Mutating a minibinder against the flagellar assembly factor FliW

The target, FliW, has this sequence: MNIITTRFGLIQAPESEIYRIPEGLLGFRSYTQFLHLPDPVVSGLSWLQSATAPDLAFGLVAPPLAVGDYRIELRPGDRAALELSDERAAMIYVVLNRGGAGGLTVNLQGPLVFNPARRLGRQLVLTSSRYPVRYPLETGASQPATPTLLPGLTPLRATA

The starting binder, a 63-residue miniprotein, has this one: MTEKERKVAYFYDILKYFYIKTGSALKAYEELLKIHPDATEEDKAIAKYALIKVQLDYPKYKN

Backbone model:
């Protein structure tokens, strides 16, 4: 199908690549269909482009790019909505925003979680967590060594 | 203003110009590297941060 975008031009993508987010995002609840586009320059950055609104896209940041240790728990309702049988299959992103004074921030309280096997997504609200809504994104300070899962959290003394 | 903030602003202006002109974040980044062929890895990280700001600021680069 052909998706017109103001940021990326015309995108041809199979319908099977479209993510569905049935409850939308905070502030954008009527937008439920999105294409997930990796950024060609910044590793760990991607764009969640509305398949229906050409000018609507969200910057998504993989948590290791923004913060060194980010952990969330999926509630049973979240797992059911995502049709997840194994939480390790989930992909987690934090939403990028402008922040005050022109600095970049990420919303650590409202992550987006995807089930890539089902092409389903859901924005969580971590109301009981200590995670801030506007966490500063540092220039170059937390880039992962590889574009894989989170860095090894177990002390691997040979790597330190 | 810190040195990092000054570099962010400097790279932002260059990347904005090429991003608007070409419509491509990749092409804008490549043009910056041509201007600064000796950019350090730290400079490149700062430039990428600035490029994110440009892409957020100009989603409708034809407005």

The site is made largely of target loops, together with the strand residues Leu45, Trp47 and Leu96. The binder lays its third helix across a hydrophobic stretch that includes target Val41, Val42 and Leu104, with charged Arg7, Asp39 and Arg98 nearby. Its second helix meets target Pro40 and Val41, and its C-terminal loop lies beside target Arg7. None of these binders has been made or tested, so every structure and outcome is a prediction. Each design mutates the current lead, which at first is the starting binder.

The first design changes binder Tyr61 to Phe, in the C-terminal loop, where the tyrosine rests against target Arg7. The variant is predicted to bind FliW about as well as the current lead, and it is not kept. The phenylalanine only brushes target Thr6, but the even result suggests that the hydroxyl adds little.

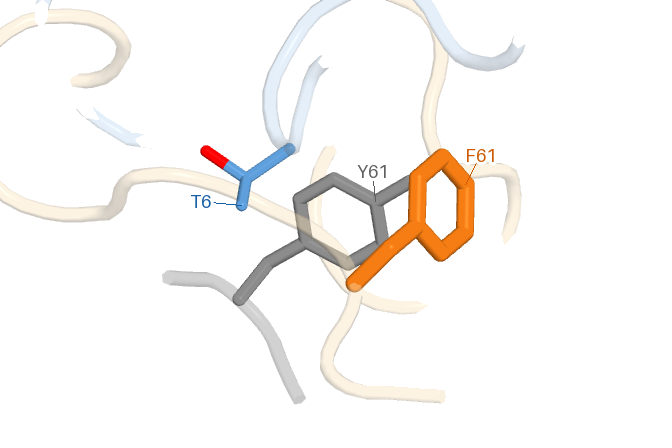
Tyr61 to Phe near target Thr6, with the old binder laid onto the new pose and, as in all close-ups, the old side chain gray, the new one orange and target residues blue. Only one of the repeated predictions is pictured each time, with dashes for its possible hydrogen bonds; only those that persist from model to model count as bonds in the text.

Binder Leu26, on the second helix, lies against target Pro40 and Val41. When Leu26 to Gly is introduced, the modelled complex is weaker. Glycine hardly reaches target Val41. Removing the side chain probably uncovers a hydrophobic patch, and glycine may also loosen the helix.

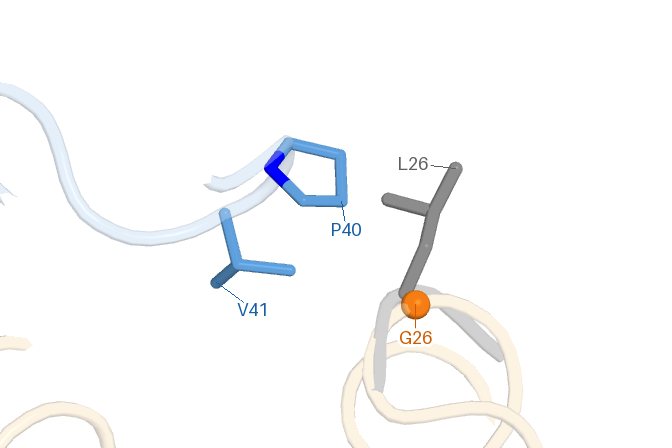
Leu26 to Gly beside target Pro40 and Val41.

Next comes Gly23 to Tyr, at a binder loop position that grazes target Arg7. This design is predicted to outperform the current lead and takes its place. The tyrosine has no lasting contact with FliW. Elsewhere, binder Val8 meets target Thr139 and binder Ile52 leaves target Leu96, but the contacts do not clearly explain the gain.

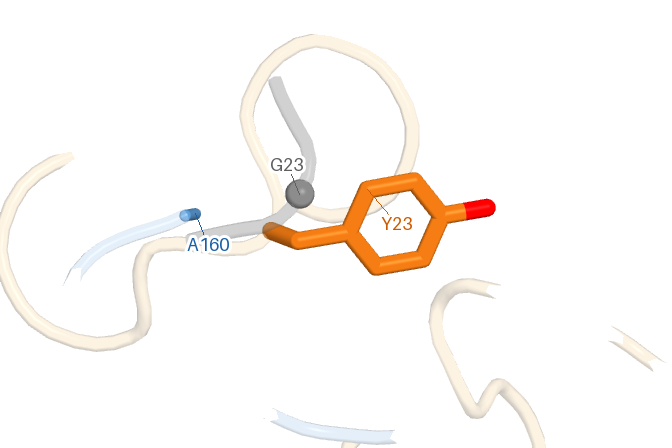
Gly23 to Tyr, shown with target Ala160.

Binder Tyr49, on the third helix, hydrogen-bonds to the backbone of target Leu104 and presses against that residue, Leu137, Glu138 and Thr139. Changing Tyr49 to Ser is computed to be highly unfavorable. Of those partners only Thr139 remains, and the binder shifts on the target. Serine has a hydroxyl too, but it is probably too short to deliver it to the same place or to fill the space left by the ring.

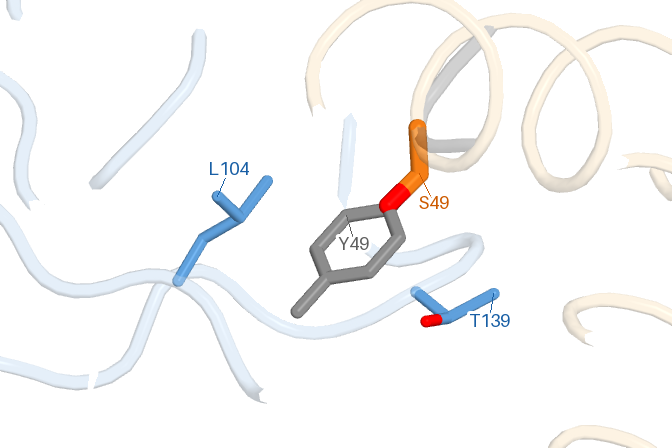
Tyr49 to Ser with target Leu104 and Thr139, the old binder laid onto the new pose.

The next design pairs Ser24 to Thr with Tyr29 to Glu. The binder's loop serine has no steady partner on FliW, while its second-helix tyrosine sits against target Val41. A binder bearing both is predicted to hold the target far less well than the current lead. Thr24 stays clear of the target, Glu29 still touches target Val41, and binder Ile52 loses target Leu45. A carboxylate is a poor neighbor for valine, though the two mutations cannot be judged separately.

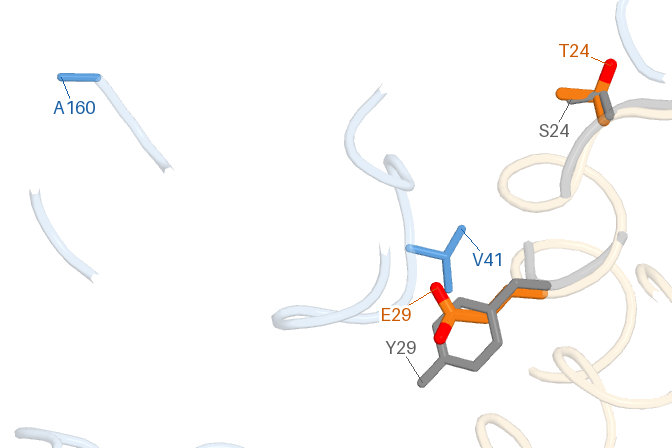
Tyr29 to Glu and Ser24 to Thr, with target Val41 and Ala160.

On the third helix, binder Gln55 hydrogen-bonds to target Asp39, leans on target Trp47 and makes a backbone hydrogen bond to target Arg7. The Gln55 to Asp variant is modelled as a much worse binder. Aspartate keeps the backbone bond and the tryptophan contact, and even forms a salt bridge with Arg7, but it brings a negative charge close to Asp39. Trading a hydrogen bond for repulsion probably costs more than the salt bridge returns.

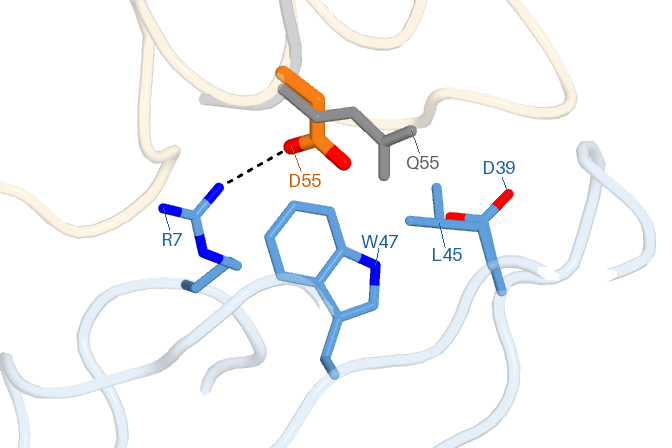
Gln55 to Asp among target Arg7, Asp39, Leu45 and Trp47.

Binder Ile46, also on the third helix, just reaches target Gly140. With Ile46 to Val, the predicted complex is essentially no different, and the current lead stays. Valine settles against target Thr139. This edge position seems to accept either branched hydrophobic residue.

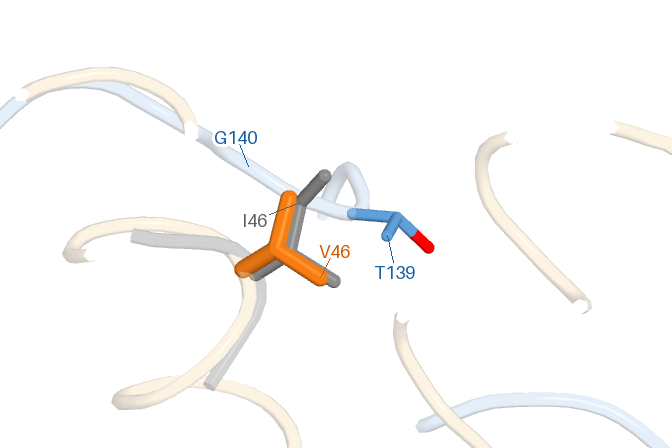
Ile46 to Val beside target Thr139 and Gly140.

Another design combines Ile46 to Ser with Tyr49 to Arg, replacing the light touch on target Gly140 and the ring that bonds to target Leu104. The current lead is expected to remain by far the better binder. Ser46 loses touch with FliW, and Arg49 only skims target Leu104, Leu137 and Thr139, without the hydrogen bond. This agrees with the earlier cost of losing Tyr49, although Ser46 may contribute.

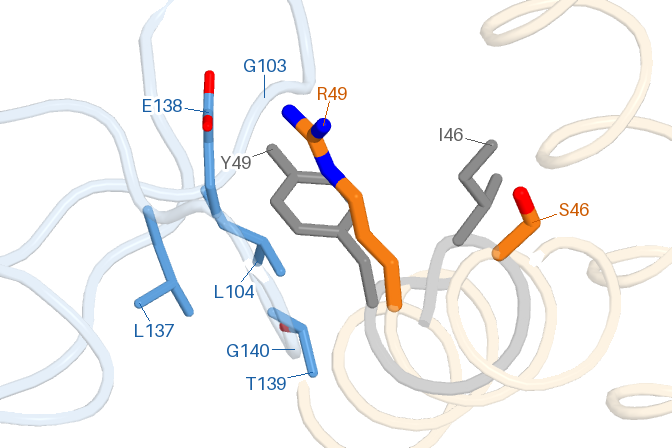
Tyr49 to Arg and Ile46 to Ser, with target Gly103, Leu104 and Leu137 through Gly140.

Lys48 to Val and Tyr49 to Leu alter neighbors on the binder's third helix. The lysine stretches over target Val41 and Val42, and the tyrosine spans target Leu104 and Leu137 through Thr139. The predicted effect is strongly unfavorable. Val48 reaches only target Val42, while Leu49 retains target Leu137 and Thr139 but cannot make the hydrogen bond. Both replacements are hydrophobic, yet they cover less of FliW, which may explain their joint cost.

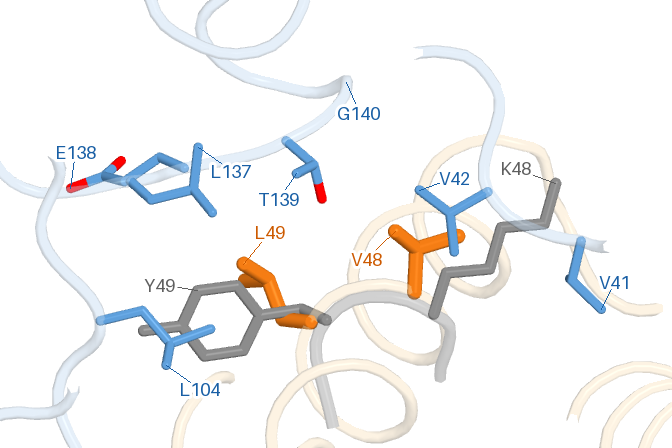
Tyr49 to Leu and Lys48 to Val, with target Val41, Val42, Leu104 and Leu137 through Gly140.

Binder Lys53, one helical turn along, rests on target Leu104. The design with Lys53 to Val is predicted to bind less well than the current lead. Valine touches both target Leu104 and Arg98, while binder Val8 loses target Thr139. The local contacts offer no clear reason, though valine's branching near the backbone suits helices poorly.

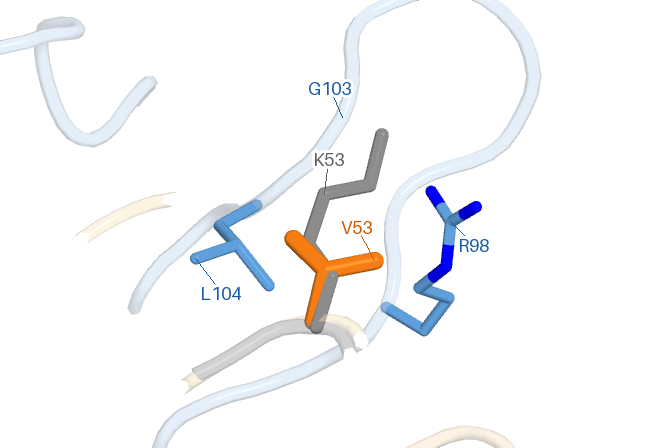
Lys53 to Val near target Arg98, Gly103 and Leu104.

Binder Ile52 fits among target Val42, Leu45 and Leu104. The Ile52 to Leu variant is computed to be a far poorer binder of FliW. Leucine keeps the two target leucines but loses Val42. Since the mutation only moves a branch, this hydrophobic spot appears to select for shape.

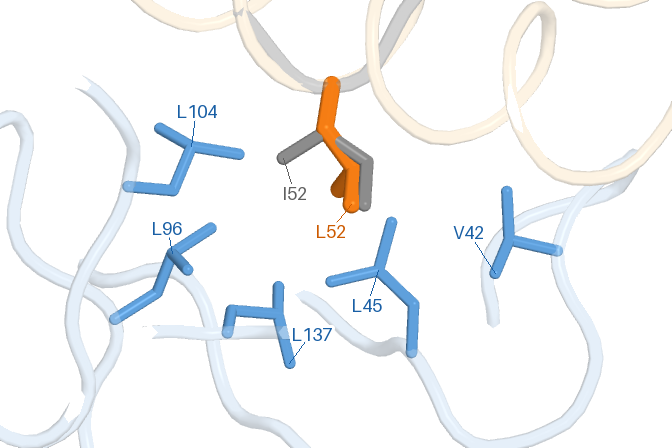
Ile52 to Leu among target Val42, Leu45, Leu96, Leu104 and Leu137.

At the start of the second helix, binder Ala25 lightly touches target Asp39 and Val41. Introducing Ala25 to Pro tightens the predicted complex, and this design becomes the current lead. The proline ring lies against target Pro40. Elsewhere, binder Glu42 gains target Ala141 and binder Leu56 leaves target Arg98. Proline is well tolerated in a helix's first turn, so it may add hydrophobic contact while steadying the backbone.

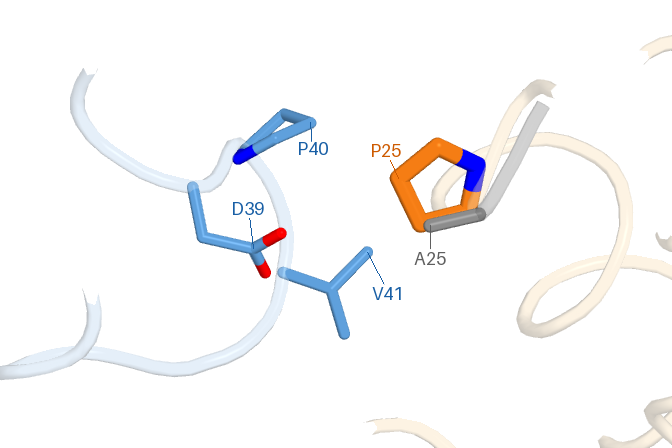
Ala25 to Pro beside target Asp39, Pro40 and Val41.

Binder Ala45, on the third helix, now makes only glancing contact with target Gly140. Ala45 to Ser is expected to roughly match the current lead, and it is not carried forward. Serine sits more closely on Gly140, and binder Leu56 regains target Arg98 as binder Glu42 loses target Ala141. Either small side chain seems to fit.

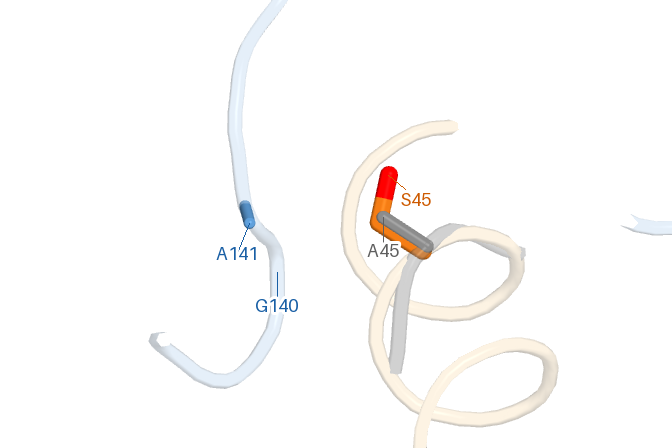
Ala45 to Ser next to target Gly140 and Ala141.

In the current lead, binder Tyr61 lies on target Thr6 and Gly9, and its backbone hydrogen-bonds to that of Thr6. Tyr61 to Thr is unfavorable for predicted binding. Threonine scarcely meets Thr6, and that bond disappears, as does a backbone bond from binder Leu56 to target Arg7. Phenylalanine's neutral result in the starting binder suggests that an aromatic ring is what helps here.

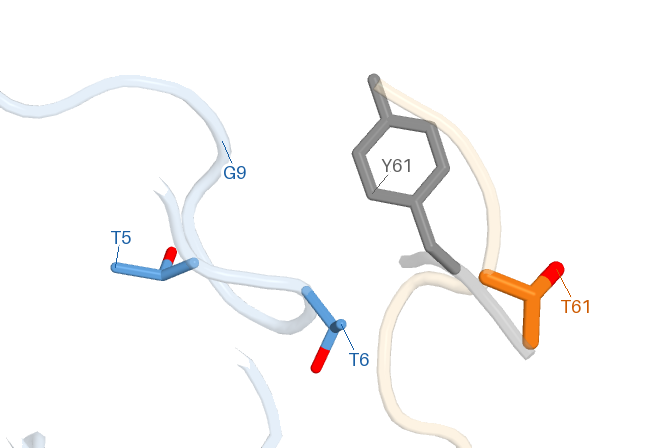
Tyr61 to Thr near target Thr5, Thr6 and Gly9.

The following design joins Tyr49 to Arg with Asp57 to Glu. The binder's tyrosine still bonds to target Leu104, and its aspartate, late in the third helix, forms a salt bridge with target Arg98. This binder is modelled to grip FliW much more weakly than the current lead. Arg49 hydrogen-bonds to the backbones of target Leu65, Leu137 and Glu138 but abandons Leu104, and Glu57 finds no steady partner. The new bonds apparently fail to repay the combined losses.

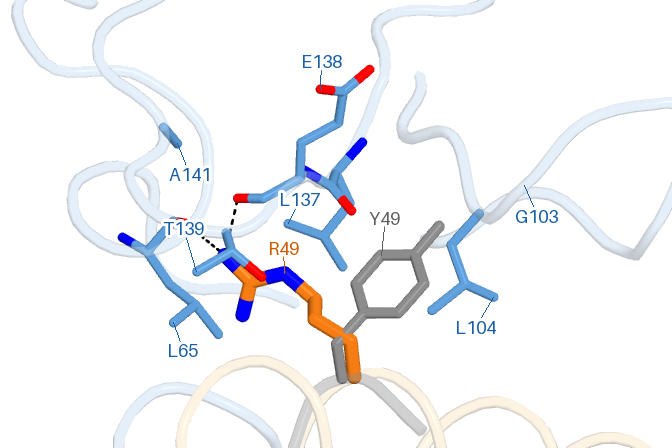
Tyr49 to Arg with target Leu65, Gly103, Leu104, Leu137, Glu138, Thr139 and Ala141.

Binder Glu42, early in the third helix, touches target Ala141. The Glu42 to Val variant is predicted to be about as good a binder as the current lead, which is retained. Valine barely reaches Ala141, so neither this contact nor the charge seems to matter much.

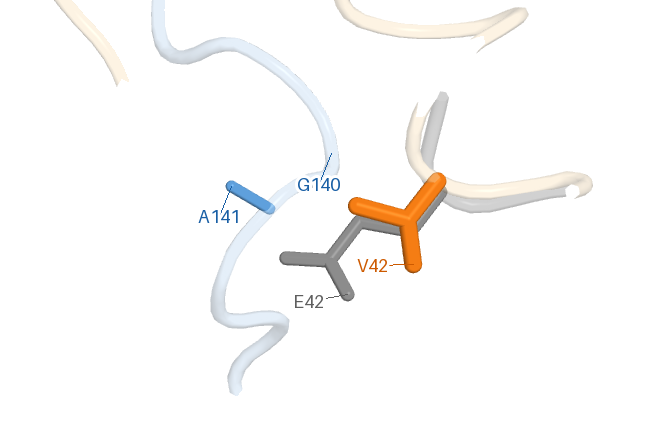
Binder Glu42 to Val beside target Gly140 and Ala141.

Binder Leu26 currently covers target Val41, while binder Asp57 pairs with target Arg98. When Leu26 to Phe and Asp57 to Asn are made together, the computed complex is weaker. Phe26 keeps the valine contact, but neutral Asn57 loses the salt bridge and only brushes target Gly99. The missing charge pair is a plausible cause, though the bulkier ring could share responsibility.

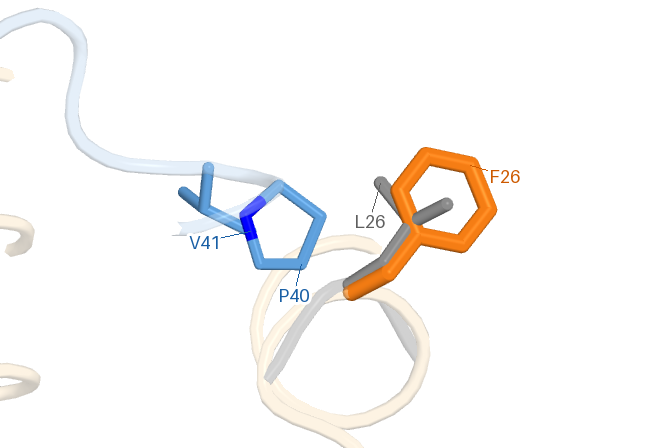
Leu26 to Phe beside target Pro40 and Val41.

Tyr23 to Gly and Lys60 to Pro change two binder loops. The tyrosine has no steady contact with FliW, and the lysine's backbone hydrogen-bonds to those of target Thr6 and Arg7. The design is predicted to surpass the current lead and replaces it. Gly23 stays off the target, Pro60 rests on target Arg7 in place of those bonds, and binder Lys53, Leu56 and Asp57 close against target Arg98. Proline may stiffen the tail in a useful shape, but its effect cannot be separated from the return to glycine.

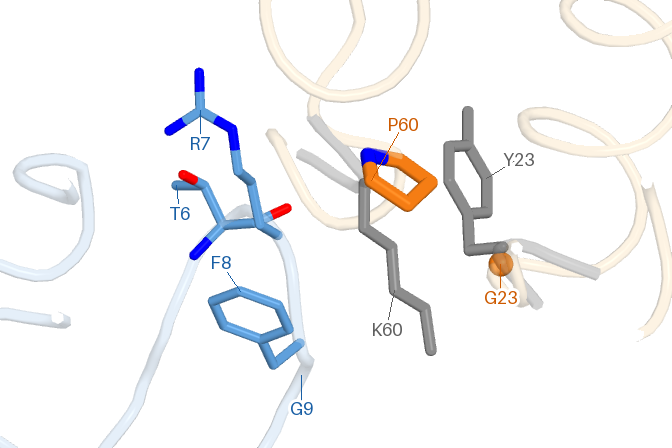
Lys60 to Pro and Tyr23 to Gly, with target Thr6, Arg7, Phe8 and Gly9.

Tyr19 to Asp is then paired with Pro25 to Ala. The tyrosine, on the binder's first helix, grazes target Arg7, and the proline lies on target Pro40. The predicted effect on binding is very unfavorable. Asp19 has no stable target contact, Ala25 only skims target Val41, and binder Tyr49 loses target Leu137. Undoing a helpful proline may account for part of this, and the aspartate may also disturb the binder's fold.

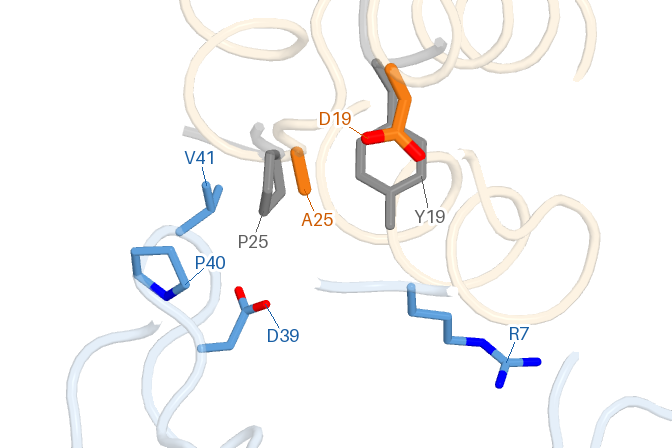
Pro25 to Ala and Tyr19 to Asp, with target Arg7, Asp39, Pro40 and Val41.

The best design overall therefore differs from the start by Ala25 to Pro and Lys60 to Pro, with position 23 back to glycine. It is predicted to bind far better than the starting binder, and its interface is modelled with confidence.

Its sequence is: MTEKERKVAYFYDILKYFYIKTGSPLKAYEELLKIHPDATEEDKAIAKYALIKVQLDYPPYKN

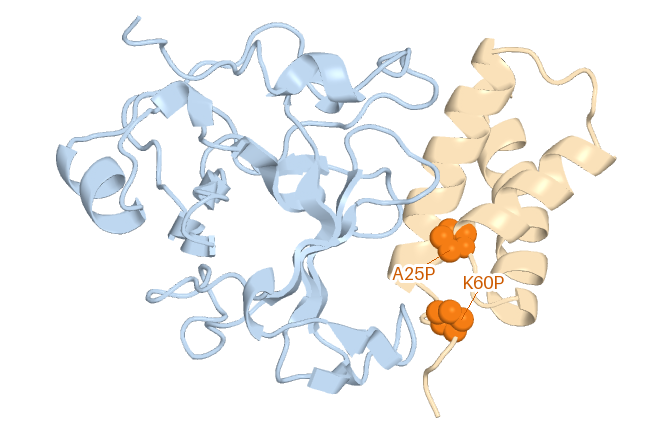
The final complex, with FliW pale blue, the binder pale orange and side chains that differ from the start as orange spheres.

Against FliW, the predictions favor a third helix built around three binder residues. Tyr49 supplies a ring and a hydrogen bond to the backbone of target Leu104, Ile52 fits target Val42, Leu45 and Leu104, and neutral Gln55 bonds to target Asp39. Around them, the models prefer Leu26 over glycine at target Val41, Pro25 against target Pro40, lysine over valine at binder position 53, and an aromatic residue at 61. Binder Tyr29, Lys48, Asp57 and Pro60 also belong to the favored interface, though each was changed only alongside another mutation. Binder positions 42, 45 and 46 tolerate the single substitutions tried. The predictions argue against replacing Tyr49, reshaping Ile52, stripping hydrophobic cover from target Pro40 and Val41, or placing a negative charge beside target Asp39.